Fitting a nanobody to a helix on a GIY-YIG nuclease family protein

The surface this nanobody covers is mostly helix, with leucines and a phenylalanine set among charged and polar side chains, plus some neighboring strand and loop. It belongs to a GIY-YIG nuclease family protein from Bacteroidota. All structures and binding outcomes here are computed, not measured.

The target sequence is: MKTKKELKDIYKEMKFKMGVFQIRNMVNGKIYVEGSLDLVAIWNRHKFQLKMGVHPNEELQNDWKELGEEHFAYEILSEIKQDDTENVDYLKEVRQLELLFIEELQPFDEKGYNRRRRV

The starting nanobody is: QVQLVESGGGLVQAGGSLRLSCAASGFTGSDRMTAWFRRAPGKEREFVAAISGSYGLRFYTDSVKGRFTISRDHAKNTVSLQMNSLRPEDTAVYYCATTSREEERVYWGQGTRVTVSA

In silico complex, binder last:
Amino acid sequence: MKTKKELKDIYKEMKFKMGVFQIRNMVNGKIYVEGSLDLVAIWNRHKFQLKMGVHPNEELQNDWKELGEEHFAYEILSEIKQDDTENVDYLKEVRQLELLFIEELQPFDEKGYNRRRRV
Amino acid sequence: QVQLVESGGGLVQAGGSLRLSCAASGFTGSDRMTAWFRRAPGKEREFVAAISGSYGLRFYTDSVKGRFTISRDHAKNTVSLQMNSLRPEDTAVYYCATTSREEERVYWGQGTRVTVSA
């Protein structure tokens, strides 16, 4: 039986994977790029939404329904390691890193599922 | 006007070192992520390394970890990429880029060429 202290120690040693990932359609090469504070949780959420037919990205949802889960890959593009630096605004860091990858990869239109920002 | 200027590229033998520098001018605000990307001949541009503005957090693509170090000199408003143990596959034009949170935009330099001979 684990003590309260042992449970806290296990939780403290949990590492959250933060960073930027892509979902890649292996048939047509289209990608969806996104940053997250929890790369495991966000992928599980995307999979759940796609399986249930309620994913907010209509084009990705349609391709997932047509092709099936086996034709999509989840790939981490860059990981931010959580360290001992205090007061880091990791969401800000993730969003800036996401912006860099979206600019580089241009995951829009025929290349991907991201929506262009028209300004 | 906003400008990023890269320097420090050149020809070096495998196993050698180069230090790239990125000088920024015309930017307001201090909390900018600055990154290095590279484009090898016939390939798409790829991420190499980045350094955050406020916290100095450093990010590297896997193929350069342990060999490249990104750093910032606040007094000179420059970001540098120290490249050690260079390999022929590091041959590319290296581009400096910086973000603008307020505009959700990336600004690019013109690039500096690095050639690593076998």
């Amino acid at each position: 039986m684990k003590t309260k202290k042992e449970l806290k120690d296990i939780y403290k040693e949990m590492k959250f994977k933060m960073g930027v990932f892509q979902i890649r359609n292996m048939v047509n090469g289209k990608i969806y790029v996104e940053g997250s504070l929890d790369l495991v949780a966000i992928w599980n959420r995307h999979k759940f939404q796609l399986k249930m037919g309620v994913h907010p990205n209509e084009e990705l949802q349609n391709d997932w329904k047509e092709l099936g889960e086996e034709h999509f890959a989840y790939e981490i593009l860059s990981e931010i390691k959580q360290d001992d630096t205090e007061n880091v605004d990791y969401l800000k860091e993730v969003r800036q890193l996401e912006l860099l990858f979206i600019e580089e990869l241009q995951p829009f239109d025929e290349k991907g599922y991201n929506r262009r920002r028209r300004v | 006007q906003v400008q990023l200027v890269e320097s420090g590229g050149g020809l070096v033998q495998a196993g050698g070192s180069l230090r790239l520098s990125c000088a920024a001018s015309g930017f307001t605000g201090s909390d900018r992520m600055t990154a290095w990307f590279r484009r090898a001949p016939g390939k798409e541009r790829e991420f190499v390394a980045a350094i955050s503005g406020s916290y100095g957090l450093r990010f590297y693509t896997d193929s350069v970890k342990g060999r490249f170090t990104i750093s910032r000199d606040h007094a000179k408003n420059t970001v540098s990429l120290q490249m050690n143990s260079l390999r022929p596959e590091d041959t590319a034009v290296y581009y400096c880029a910086t973000t603008s949170r307020e505009e959700e935009r990336v600004y690019w330099g013109q690039g500096t060429r690095v050639t690593v001979s076998a």

Numbering runs sequentially along each chain, not by an antibody scheme. Each round makes one mutation in the best design so far and is judged against that design.

Could R105L, at a CDR3 arginine that only grazes target L99, weaken the interaction? Unlikely; predicted binding stays similar, and the arginine remains. Leucine also just brushes L99. Contacts shift elsewhere, including the loss of binder T99's hydrogen bond to target Q96, with no clear net effect.

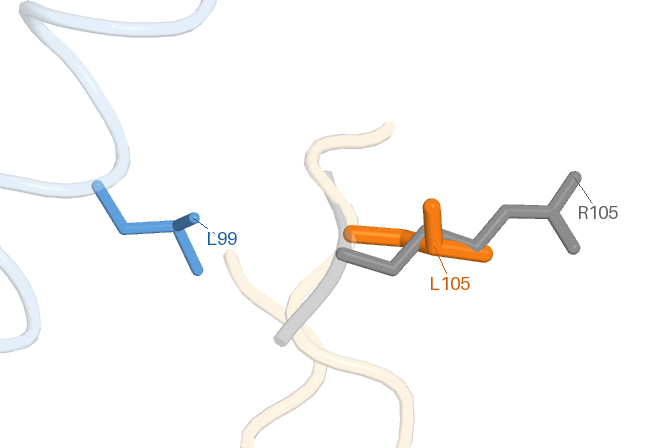
R105L is shown beside target L99, with the old side chain gray, the new one orange and target residues blue. Throughout, dashed lines are the polar contacts of just the one model drawn; the discussion ignores those that don't recur across predictions.

Binder T99, in CDR3, hydrogen-bonds to target Q96 and rests against L99 and L100. Does T99Y damage the interface? Yes, binding likely suffers. No reliable bound structure emerges, but a tyrosine ring may be too large for a spot so close to the helix.

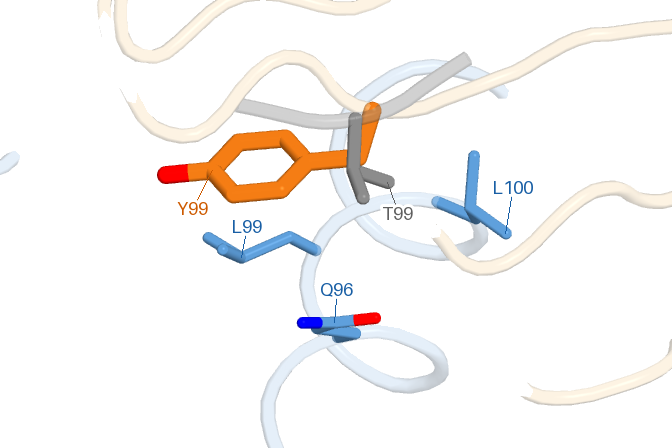
T99Y is shown with target Q96, L99 and L100.

In CDR1, M33 lies across target Q96, L97 and L100, and its backbone hydrogen-bonds to Q96. How does M33K affect affinity? Predicted affinity decreases. The binder cannot be placed with confidence, though putting a charge against leucines is a plausible cost.

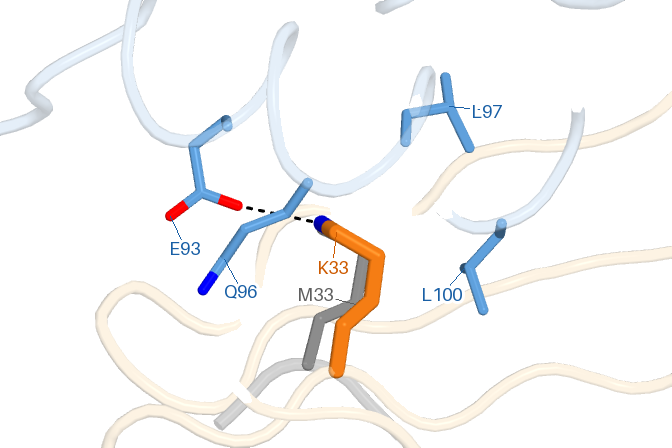
M33K is shown with target E93, Q96, L97 and L100.

Y55, in CDR2, leans on target loop residues N87 and V88 and hydrogen-bonds to the N87 backbone. Would skipping Y55S mean missing a better binder? Yes, it is predicted to bind better, and it carries forward. Serine still touches V88 and hydrogen-bonds to target E93, as binder S54 now does too. A smaller side chain may let these hydroxyls gather around the carboxylate.

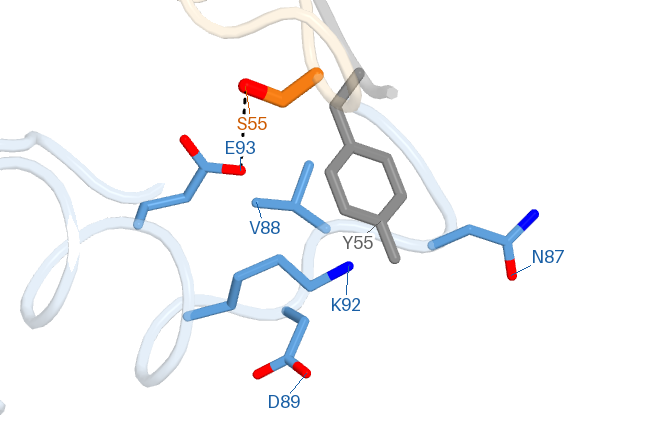
Y55S is shown with target N87, V88 and E93.

Would you expect V106Y, at a CDR3 valine touching target L99 and E103, to loosen the binder's hold? Yes, the modelled hold loosens. Tyrosine reaches target L100 as well, but binder M33 loses its backbone hydrogen bond to target Q96, and binder E104 no longer rests against target R117. The ring may make room for itself at its neighbors' expense.

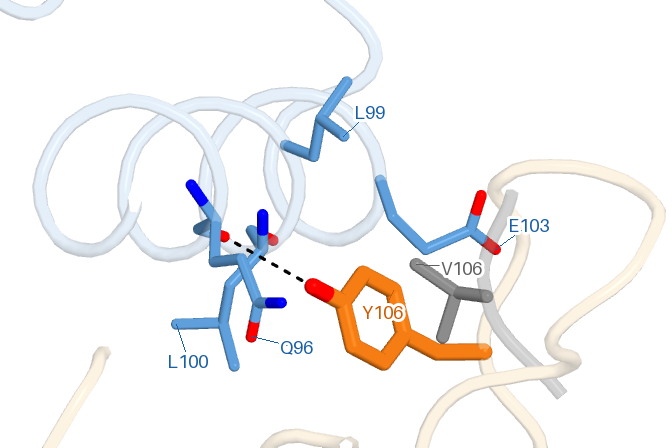
V106Y is shown with target L99, L100 and E103.

S52, in CDR2, hydrogen-bonds to target E93. Could S52Y weaken the interaction? Yes, it likely weakens it greatly. There is no trustworthy structure to inspect, but the much longer tyrosine probably cannot put its hydroxyl where serine does.

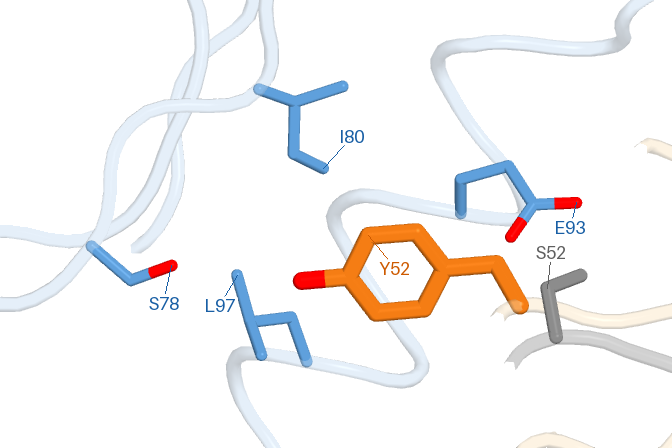
S52Y is shown with target S78, I80, E93 and L97.

Does R101Y, at a CDR3 arginine lying against target K92, harm the interface? No, it is predicted to benefit binding, and it joins Y55S in the best design so far. Tyrosine keeps the K92 contact and adds target Q96, while binder M33 reaches target E93. A neutral ring probably suits the neighborhood of a lysine better than another positive charge.

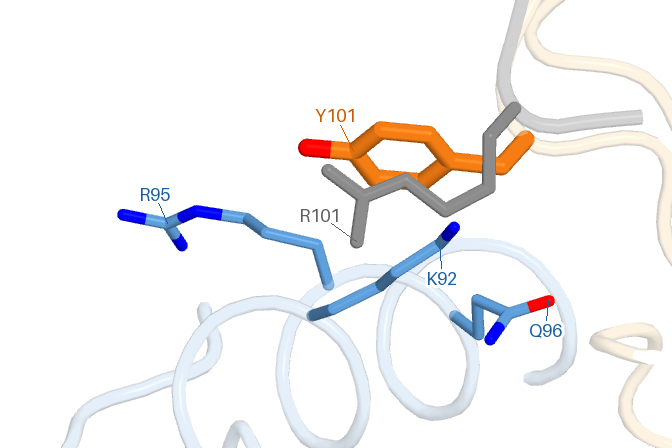
R101Y is shown with target K92, R95 and Q96.

Binder S55 touches target V88 and hydrogen-bonds to E93. What does the reversal S55Y do to affinity? It has no discernible predicted effect, so serine stays. Tyrosine regains its bond to the target N87 backbone, while binder S52, S54 and position 55 itself lose theirs to E93. This looks like an even trade, and the contacts do not explain why serine has the edge only before R101Y.

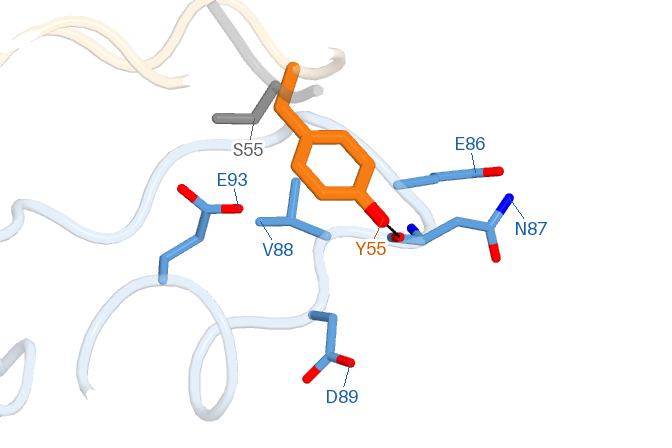
S55Y is shown with target N87, V88 and E93.

With Y101 in place, binder S52 still hydrogen-bonds to target E93. Would passing over S52Y now mean missing a better binder? No, predicted binding declines sharply. Tyrosine presses against target I80 and E93 without the hydrogen bond, and binder M33 loses touch with E93. The added bulk seems a poor substitute for a well-placed hydroxyl.

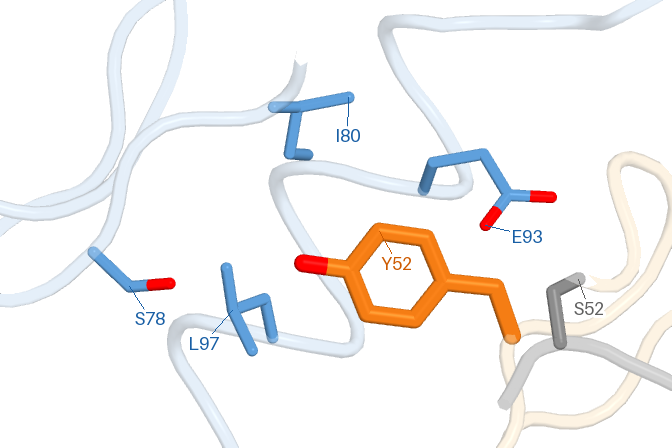
S52Y is shown among target S78, I80, E93 and L97.

A35, in CDR1, sits against target L100. Should A35T loosen the hold? Yes, it is expected to. Threonine still meets L100, but the binder's M33 backbone and T99 both lose their hydrogen bonds to target Q96. Even a little extra volume here may shift the binder on the helix.

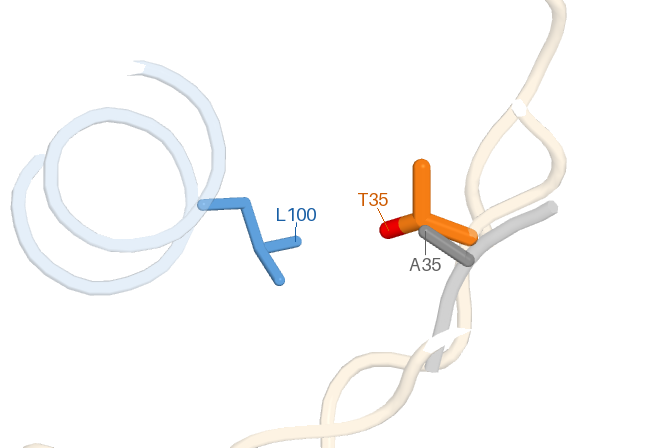
A35T is shown with target L100.

Could F59M, at a CDR2 phenylalanine covering target I80 and L97, weaken the interaction? Unlikely; it is predicted to strengthen it, and it is kept alongside Y55S and R101Y. Methionine touches the same residues, so contacts alone do not explain the gain. Its flexible chain may fit this hydrophobic patch more comfortably than a rigid ring.

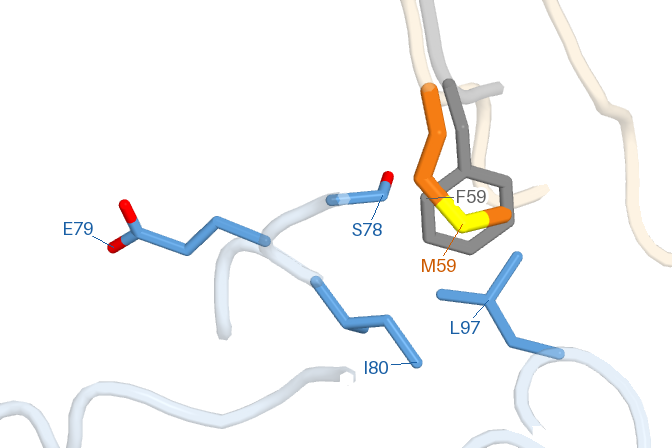
F59M is shown with target S78, E79, I80 and L97.

In this updated binder, S55 still meets target V88 and bonds to E93. Does S55Y damage the interface here? No, predicted binding holds, and serine again stays. Tyrosine lies along target T85, N87 and V88 and bonds to the N87 backbone. That may offset the loss of the CDR2 hydrogen bonds to E93 and the approach of binder D31 to that same negative charge.

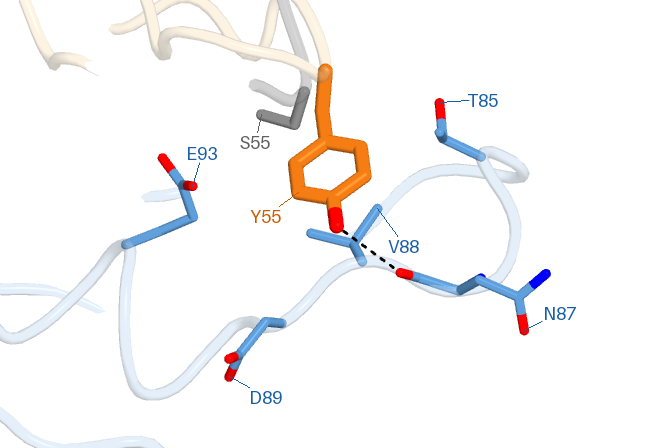
S55Y is shown with target T85, N87, V88 and E93.

How does S52F, which replaces a binder serine hydrogen-bonded to target E93, affect affinity? Computed affinity falls steeply. Like tyrosine, phenylalanine contacts target I80 and E93 without serine's hydrogen bond. Binder M33, A35 and L57 also lose their contacts with target E93, L100 and Y90, respectively, suggesting that a ring here disturbs the wider fit.

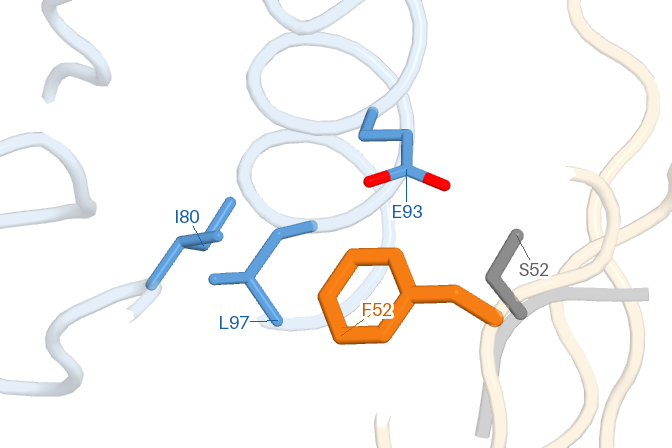
S52F is shown with target I80, E93 and L97.

Binder M33 now spans target E93, Q96, L97 and L100, with its backbone bonded to Q96. Would leaving out M33G mean missing a better binder? No, modelled binding is far worse. Glycine makes only glancing contact with Q96. Together with the lysine result, this suggests the position needs both reach and hydrophobic character.

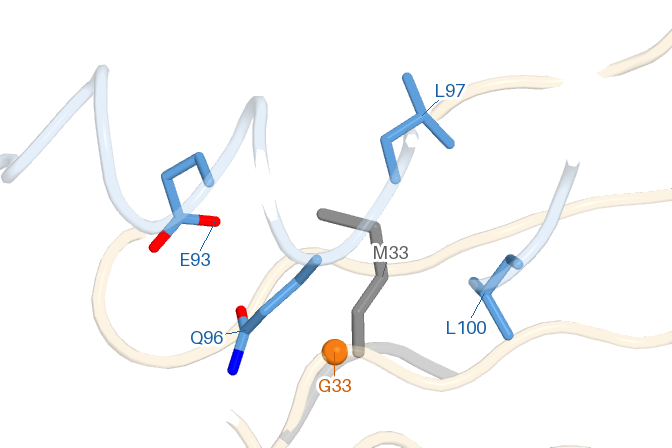
M33G is shown with target E93, Q96, L97 and L100.

Would you expect R105V, at the binder arginine that skims target L99, to loosen the hold? Yes, the predicted hold loosens. Valine has no consistent target contact. Binder Y101 gains a backbone hydrogen bond to target Q96, and binder E102 a salt bridge to target K92, but binder M33 and T99 lose their bonds to Q96. Since leucine is tolerated, valine's branching next to the backbone may be reshaping CDR3.

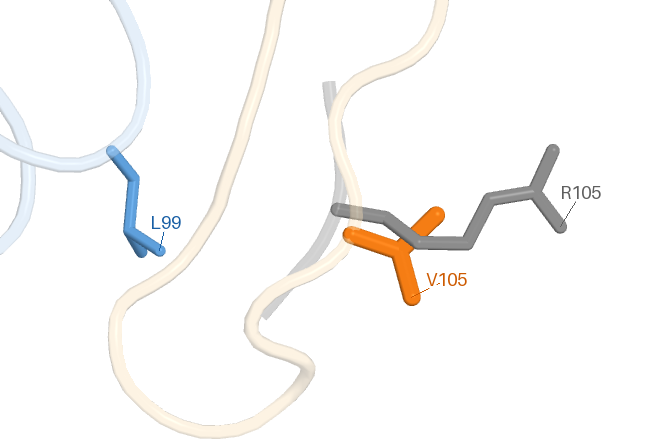
R105V is shown with target L99.

Could S100M, at a CDR3 serine in only faint contact with target L99, weaken the interaction? Unlikely; computed binding stays similar, and serine remains. Methionine finds no steady partner on the target, probably because this position points away from it.

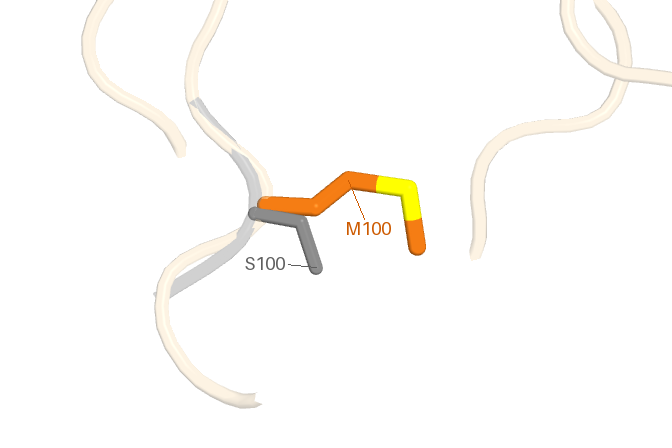
S100M is shown with no target residue near enough to draw.

The best design overall carries Y55S, F59M and R101Y. It is predicted to bind far better than the start, with a confidently modelled interface.

Its sequence is: QVQLVESGGGLVQAGGSLRLSCAASGFTGSDRMTAWFRRAPGKEREFVAAISGSSGLRMYTDSVKGRFTISRDHAKNTVSLQMNSLRPEDTAVYYCATTSYEEERVYWGQGTRVTVSA

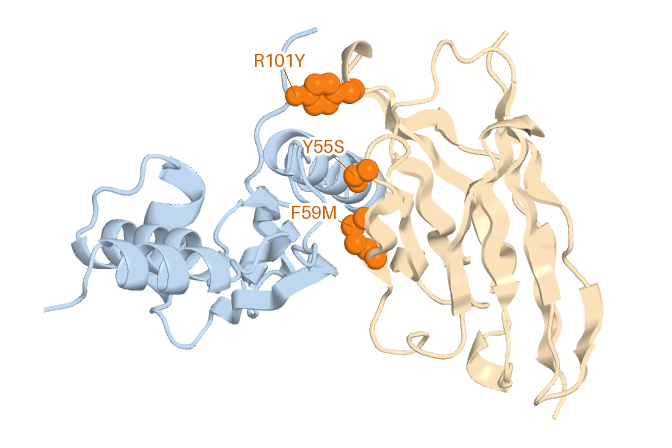
The whole complex is shown with the target pale blue, the binder pale orange and the side chains that differ from the start as orange spheres.

The predictions favor a binder that covers the target's hydrophobic patch with closely fitted side chains. Binder M33 supplies nonpolar reach over target L97 and L100, while the compact A35, T99 and V106 gather around L100. Framework residues F37 and F47 cover target L100 and F101, and methionine is preferred to phenylalanine at binder position 59, against target I80 and L97.

Around that patch, the models favor matched polar partners. Target Q96 bonds to binder T99 and the M33 backbone, and losing the backbone bond repeatedly accompanies weaker predicted binding. Target E93 suits small hydroxyls, especially binder S52, while position 55 accepts serine or tyrosine in the later designs. Target K92 pairs with binder D31 and prefers tyrosine to arginine at position 101. On the binder, the predictions argue against aromatic rings at 52, tyrosine at 99 or 106, extra bulk at 35, lysine or glycine at 33, and valine at 105.